Q: What is the target, and where does the binder sit?

A: It is a DUF4432 family protein. An 84-residue minibinder lays its second and third helices across strands and loops bearing aromatic and acidic side chains. All structures and shifts in binding here are computed, with no measurement to confirm them.

Q: The target is: MPDQGTAAPARPTRIEFSSPDLTAVVEAEGARLSSLRLAGTDPATPSPTPDPGAGRELLLVTPWSGDTDGAWTMPVSSHEWHRRYPGGWHVLLPRSGDPVVIDGVEQPFHGEAAWRHWRLEAVEDGCDATVDLRTVPLRLTRRFRLDGDTLSVTQEVTSFGPVAVDFGWVEHPAFDGALFDGATLALGEEAPRAFVEPPATAFADLDSPVGTCTVEAPAIARRLTLDWDAAVFPRLQLWQERRGSAGFPWWGSVDAVGIEPASQPFDFGGDRLGALTVAPGETLSSTLSLTVRRMPAV

The starting binder is: MTIEEEKKALRERVAGLSDDEAIELLDAIDEVLLEQEIEVFVAMQKDGGDQAKLFKIKMGLKERKRHVRQLRDKVAKQKALREQ

Predicted starting complex, target first:
Amino acid sequence: MPDQGTAAPARPTRIEFSSPDLTAVVEAEGARLSSLRLAGTDPATPSPTPDPGAGRELLLVTPWSGDTDGAWTMPVSSHEWHRRYPGGWHVLLPRSGDPVVIDGVEQPFHGEAAWRHWRLEAVEDGCDATVDLRTVPLRLTRRFRLDGDTLSVTQEVTSFGPVAVDFGWVEHPAFDGALFDGATLALGEEAPRAFVEPPATAFADLDSPVGTCTVEAPAIARRLTLDWDAAVFPRLQLWQERRGSAGFPWWGSVDAVGIEPASQPFDFGGDRLGALTVAPGETLSSTLSLTVRRMPAV
Amino acid sequence: MTIEEEKKALRERVAGLSDDEAIELLDAIDEVLLEQEIEVFVAMQKDGGDQAKLFKIKMGLKERKRHVRQLRDKVAKQKALREQ
Repeated sequence: MPDQGTAAPARPTRIEFSSPDLTAVVEAEGARLSSLRLAGTDPATPSPTPDPGAGRELLLVTPWSGDTDGAWTMPVSSHEWHRRYPGGWHVLLPRSGDPVVIDGVEQPFHGEAAWRHWRLEAVEDGCDATVDLRTVPLRLTRRFRLDGDTLSVTQEVTSFGPVAVDFGWVEHPAFDGALFDGATLALGEEAPRAFVEPPATAFADLDSPVGTCTVEAPAIARRLTLDWDAAVFPRLQLWQERRGSAGFPWWGSVDAVGIEPASQPFDFGGDRLGALTVAPGETLSSTLSLTVRRMPAV
Repeated sequence: MTIEEEKKALRERVAGLSDDEAIELLDAIDEVLLEQEIEVFVAMQKDGGDQAKLFKIKMGLKERKRHVRQLRDKVAKQKALREQ
């Protein structure tokens, strides 16, 4: 008989992968992209033009992101989420925002997916992550891939239950707020808008029928382009937390910009989890991409 | 005025309007409630203010939003039946 007593190889809890331009890290908890870092400079190759973006971490990393105190439990409130918030890029599914009980089933703040341990597998130039949710009968498969200066994240949501499932889906990339000093954001072809000056906290829920936005970020000499499927994510939620949350739990220590494609508006309510639906056996798929390109030299 | 008194007044106002006028009014109220929900969300994040007071305001806004949407759904259903 096969070696039934032999331990299976441990599943990875995090996977790092790279391209020539970017290095990424995915955590099993939530399939969270915990790091997306620009390549550093090559000290063996002289350069007359400094690159202020070389080696920069693009994602928010909170001061407590490395803490391992206590067991992870699903947050029952906004405060529980924010007290433990590590930053990075989460997927929020099957619901975003406040906890809710629908059909007798509890959803934590920002939904179940962010709090599950996903199965990770390393692949060439990327990482695959899979989880079966228990609060809804949905299988989530996320595929992270690097290709030069571009990260793509493809997620498939498959129903394995006997009835149609309504759900919400928010992609929640939170960026280091310091990258946005002097920056602008343009939705599609709309006029660029500035970010708030710290200290400040601001939030906007924007109609986004085009599925793309461009950030010009002179602080790191980069243009960031985020592309998404507007049919899946007709909203863009823009969270600007520029050291403006002076009280508990952050004490003014968080400087972040969230650029968050969302499947429904911020005030989506009623007895549905969200605006998307999958029929039994149906798969809904969407790819988001983030391209980080050097701006022309001054 | 209590939230129950506000809900009653809104129902009475809606009953006196055409279907299109009622929907327009309810959509306008819904938009104002969204603005208020965002303001409370930002206030709760910014500092340690009176979190209990802010939470109470938040819950009241959610109840008003629920009521407005229930009324809008009812009017929209009635309109659809009249138009077949």

Is L34R/R69Y likely to harm binding?

A: Binder L34, in helix 2, touches target F266 and D267; R69, in helix 3, bonds to D267's backbone and carboxylate. No, a large benefit is predicted, and both changes carry forward. R34 forms a salt bridge with target D205 and lies against P265 and F266, despite nearby R235. Y69 covers target F268, G269 and G270, where a flat ring plausibly suits the glycines. Either change could drive the gain.

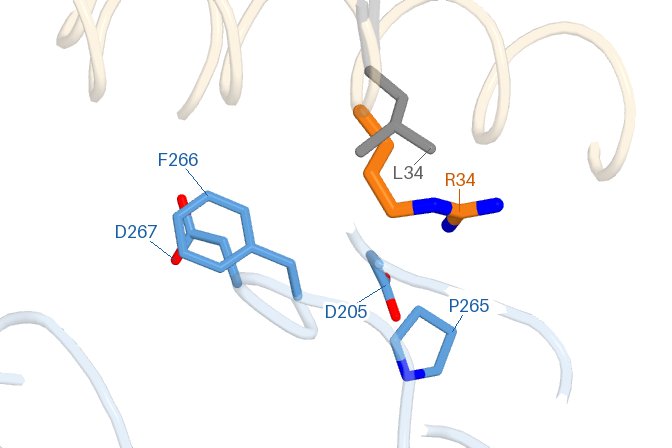
L34R near target D205, P265, F266 and D267, with the old side chain gray, the new orange and target residues blue. Here and below, any dashes link polar atoms that lie close in one sampled model; the text counts only contacts that most of the models share.

Q: Is E31A/Y69F harmful or helpful to the complex?

A: E31, in helix 2, has no lasting contact, while Y69 covers the target's glycine loop. The pair is predicted to be very harmful. No reliable pose emerges, so contacts cannot show whether the lost charge or hydroxyl matters.

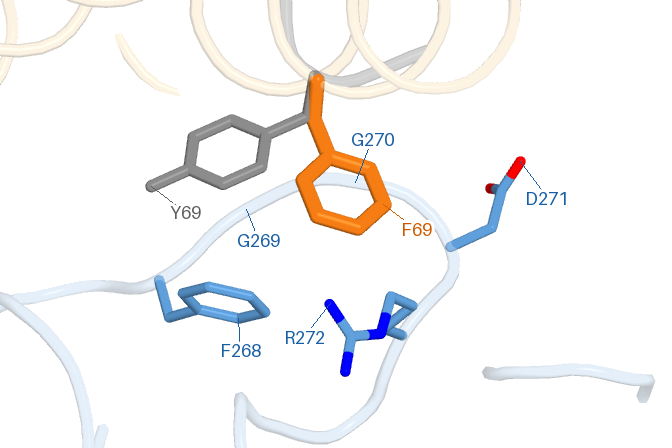
Y69F overlaid on the earlier pose, near target F268 through R272.

Q: Does D47G improve binding, or is it a liability?

A: Binder loop residue D47 rests against target G247. The change improves predicted binding and is kept. G47 only grazes G247, but binder K46 gains a backbone hydrogen bond to target A246. Glycine's flexibility may let the loop settle.

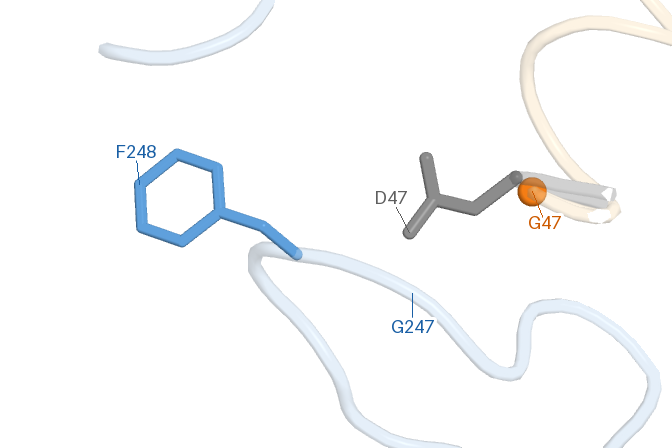
D47G near target G247 and F248.

Q: Could E37K/Y69R/D73S weaken the interaction?

A: E37, in helix 2, presses against like-charged target D267, Y69 covers the glycine loop, and D73, in helix 3, lacks a stable partner. Yes, substantial weakening is expected. K37 touches D267 and R69 pairs with it, while binder K62 loses its salt bridges to target D98 and D267. Losing the ring and crowding positive charges together may both cost.

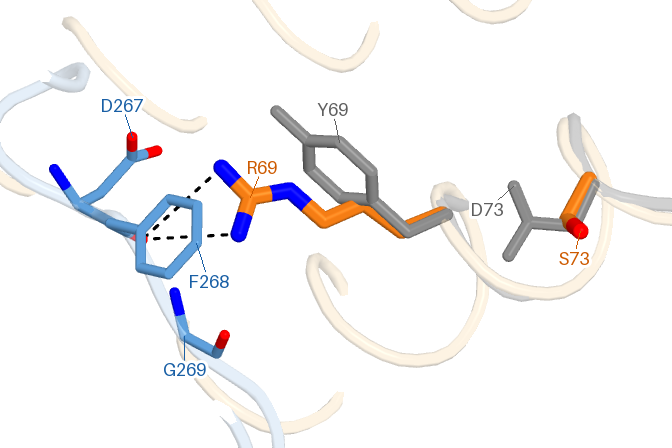
Y69R/D73S near target D267, F268 and G269, with the old binder overlaid on the new pose.

Q: Does R34F weaken or strengthen binding?

A: R34 pairs with target D205 and touches P265 and F266. Predicted binding weakens sharply. The variant cannot be placed confidently, but a ring presumably cannot replace arginine's charge and flexible reach.

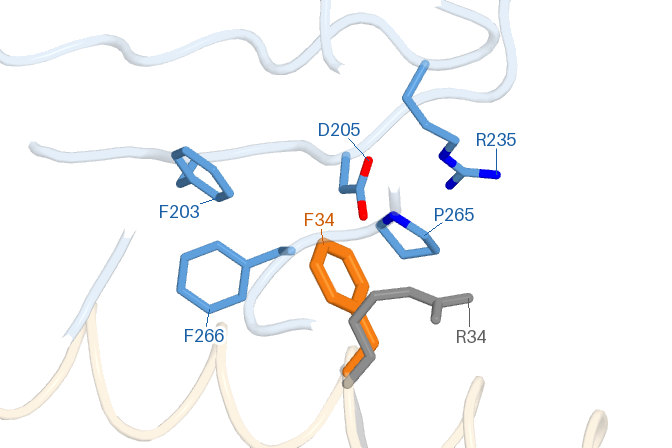
R34F overlaid on the earlier pose, near target D205, P265 and F266.

Q: Is the Q70R variant worse than the best design so far?

A: Q70, in helix 3, just brushes target D271. No, it is predicted to be equivalent, and is not kept. R70 makes a salt bridge with D271, perhaps offset by the cost of shedding water.

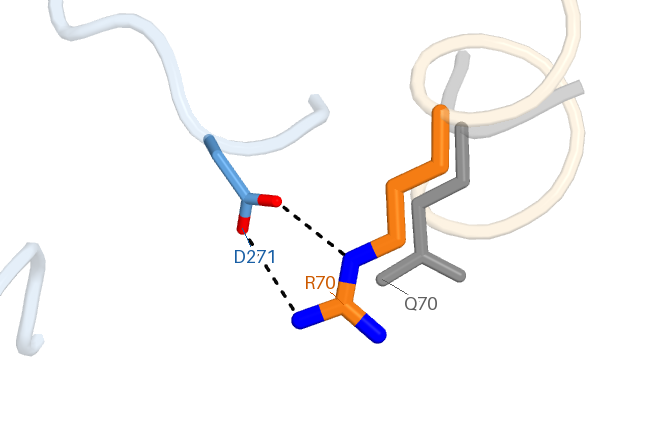
Q70R beside target D271.

Q: Is G47K/K62R likely to be harmful?

A: G47 grazes target G247; K62, in helix 3, bridges target D98 and D267. Yes, the predicted harm is large. With no dependable pose, contacts offer no explanation, though lost loop flexibility is possible.

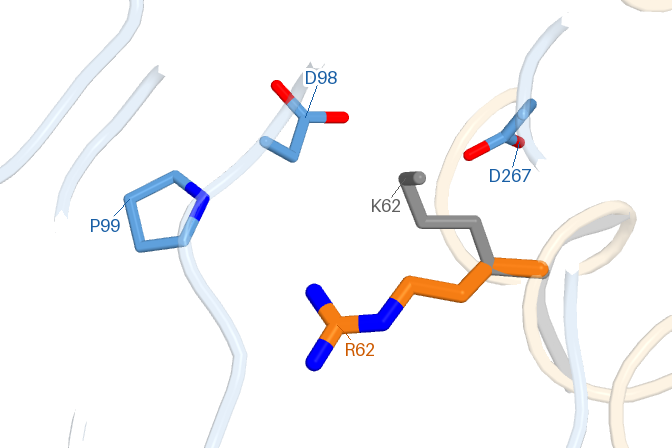
K62R overlaid on the earlier pose, near target D98, P99 and D267.

Q: Does Q45Y/R66N/Y69G harm or help the complex?

A: Q45, in helix 2, has a backbone hydrogen bond with target S245; R66, in helix 3, pairs with target D271; Y69 covers the glycine loop. The variant is modelled as harmful. Y45 keeps its bond and adds contacts with target H82 and T201, N66 bonds to target G270's backbone, and G69 hardly reaches the loop. Losing the ring at 69 may outweigh the additions.

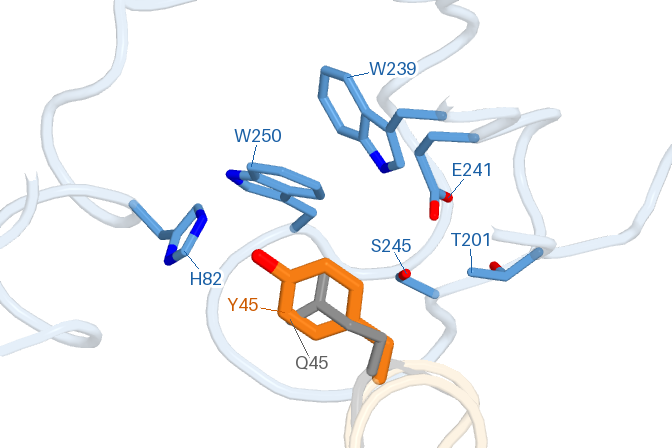
Q45Y near target H82, T201 and S245.

Q: Is Q45K an improvement or a liability?

A: Q45 has that backbone bond with target S245. Neither; the prediction is neutral, and Q45 stays. K45 preserves the bond, which probably depends little on the side chain.

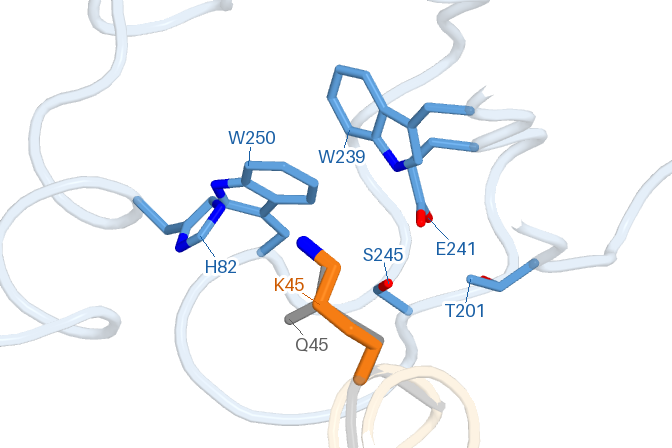
Q45K near target H82, E241 and S245.

Q: Could Q45H/K46D weaken the interaction?

A: Q45 bonds to target S245, while K46, ending helix 2, touches target T201 and bonds to A246. Yes, weakening is predicted. H45 keeps its bond, but D46 only skims the target loop. Those lost contacts might matter, though neither change is isolated.

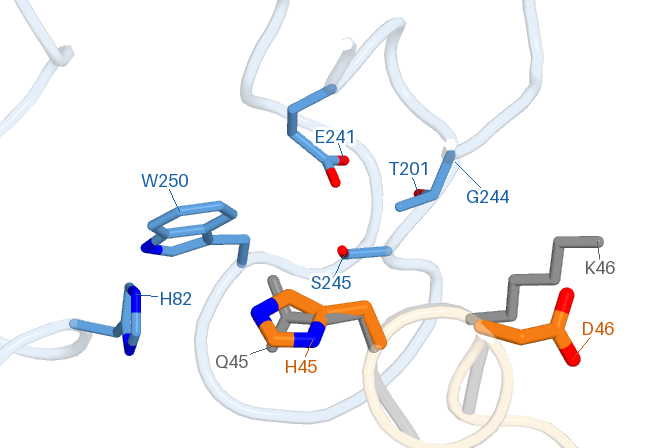
Q45H/K46D near target T201, G244 and S245.

Q: Does E37S/K65R/Q70R weaken or strengthen binding?

A: E37 sits against target D267; K65, in helix 3, bonds to the backbone of target F266 and D267; Q70 brushes target D271. Predicted binding strengthens, and all three carry forward. S37 touches F266, R65 keeps the backbone bonds, R70 pairs with D271, and binder D73 gains a salt bridge to target R272. Relieving repulsion at D267 is a plausible contributor, especially as Q70R alone is neutral.

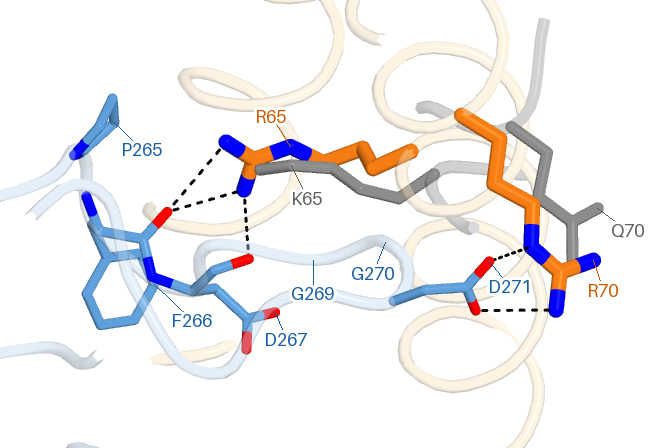
K65R/Q70R near target F266, D267 and D271.

Q: Is the R66M variant worse than the best design so far?

A: R66 forms a salt bridge with target D271. No, computed binding is equivalent, and R66 stays. M66 rests against target G270, which may compensate for the lost bridge.

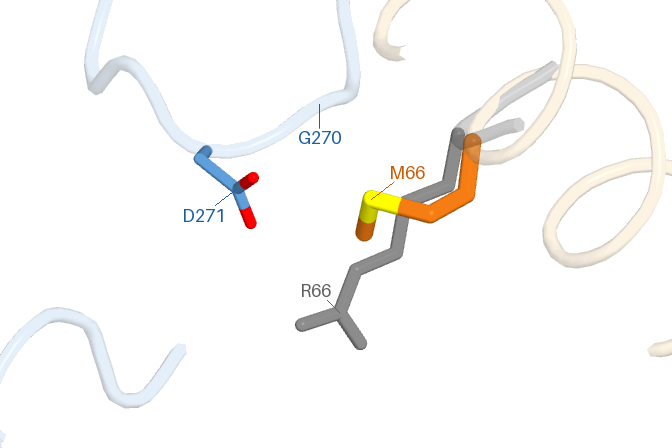
R66M near target G270 and D271.

Q: Is K62R/R65L/R70Q likely to harm binding?

A: K62 bridges target D98 and D267, R65 bonds to the target backbone, and R70 pairs with target D271. Yes, harm is predicted. R62 retains only the D98 bridge and approaches positive target R95, L65 merely touches D267, and Q70 hydrogen-bonds to D271. Binder D73 also loses its bridge. The thinner polar network probably explains the decline.

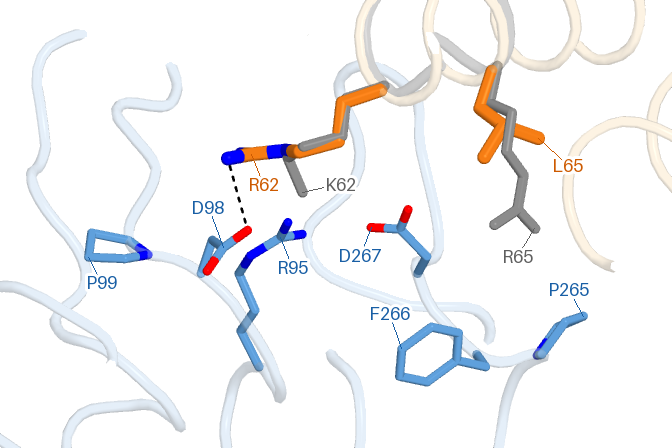
K62R/R65L near target R95, D98, F266 and D267.

Q: Is R34I/I38Y harmful or helpful?

A: R34 pairs with target D205, and I38, in helix 2, nestles against target F203 and F266. The prediction is very harmful. I34 touches D205 without balancing its charge, Y38 trades F266 for target A202, and binder F41 loses F203. Both the missing bridge and disturbed packing may contribute.

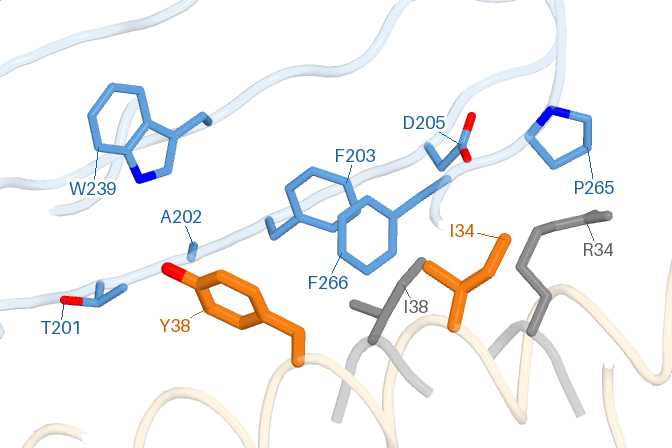
R34I/I38Y near target A202, F203, D205 and F266.

Q: Does I38K/K46S improve binding, or is it a liability?

A: I38 contacts target F203 and F266; K46 contacts target T201 and A246. It is a major predicted liability. K38 still meets both rings, while S46 makes only glancing contacts. Burying a charge in that hydrophobic patch is a likely cost.

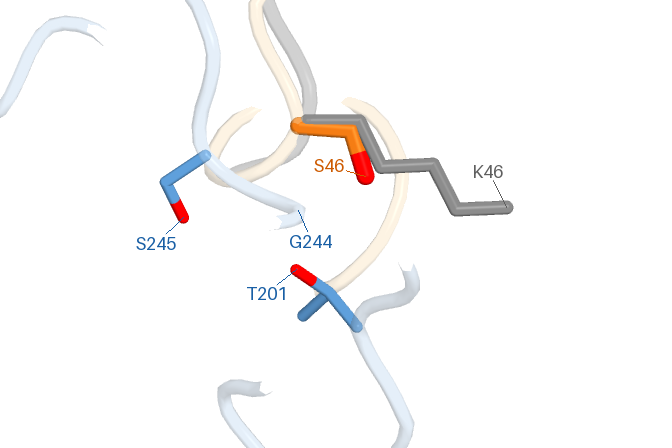
K46S near target T201, G244 and S245.

Q: Could V42Y/K46T weaken the interaction?

A: V42, in helix 2, touches target T201 and A202, beside K46's contacts with T201 and A246. Yes, it is expected to. Y42 reaches target F203 and hydrogen-bonds to W239, but T46 scarcely makes contact, and binder S37, F41 and Q45 lose interactions. The bulky ring may displace the helix.

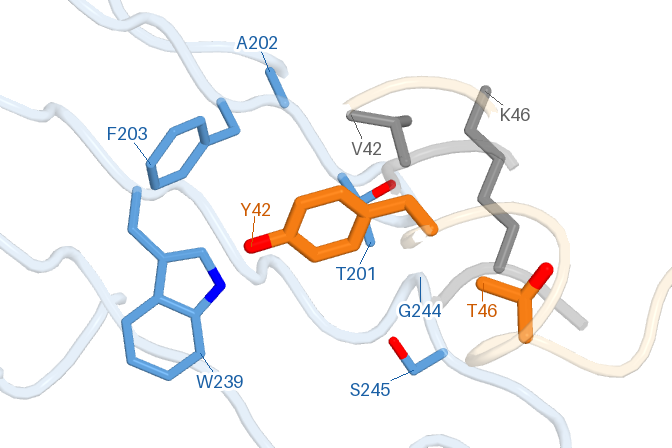
V42Y/K46T near target T201, F203, W239 and S245.

Q: Does K46E weaken or strengthen binding?

A: K46 touches target T201 and shares a backbone bond with A246. Neither; predicted binding holds steady, and K46 stays. E46 only skims the target, so those contacts seem dispensable. This points toward the partner changes in the earlier pairs, and leaves the Q45H/K46D decline unexplained by contacts.

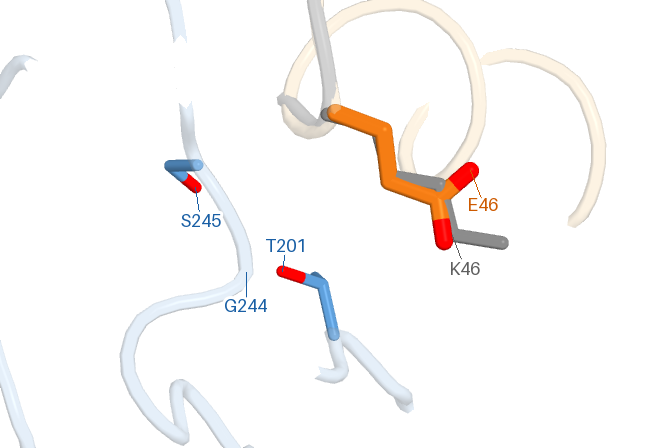
K46E near target T201, G244 and S245.

Q: Which design is best overall?

A: The one carrying L34R/E37S/D47G/K65R/R69Y/Q70R, predicted to bind far better than the start: MTIEEEKKALRERVAGLSDDEAIELLDAIDEVLREQSIEVFVAMQKGGGDQAKLFKIKMGLKERRRHVYRLRDKVAKQKALREQ

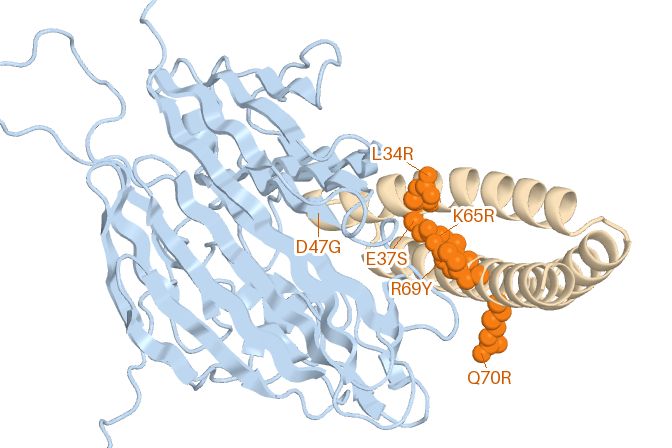
The final complex, target pale blue and binder pale orange, with side chains that differ from the start as orange spheres.

Q: What does this target want from a binder?

A: The predictions favor a hydrophobic center, with binder I38 and F41 against target F203 and F266, and compact V42 alongside. Around it, they favor arginine at 34 for target D205, tyrosine at 69 over the glycine loop, and flexible glycine at 47. Small, neutral S37 and basic K58, K62 and R65 suit the region around target D98 and D267, though their separate contributions are unresolved.

Binder positions 45, 46, 66 and 70 tolerate some substitution. The predictions disfavor hydrophobic replacements at 34 and, on evidence from combined changes only, charge or bulk at 38, bulk at 42, arginine at 62, leucine at 65, and giving up Y69.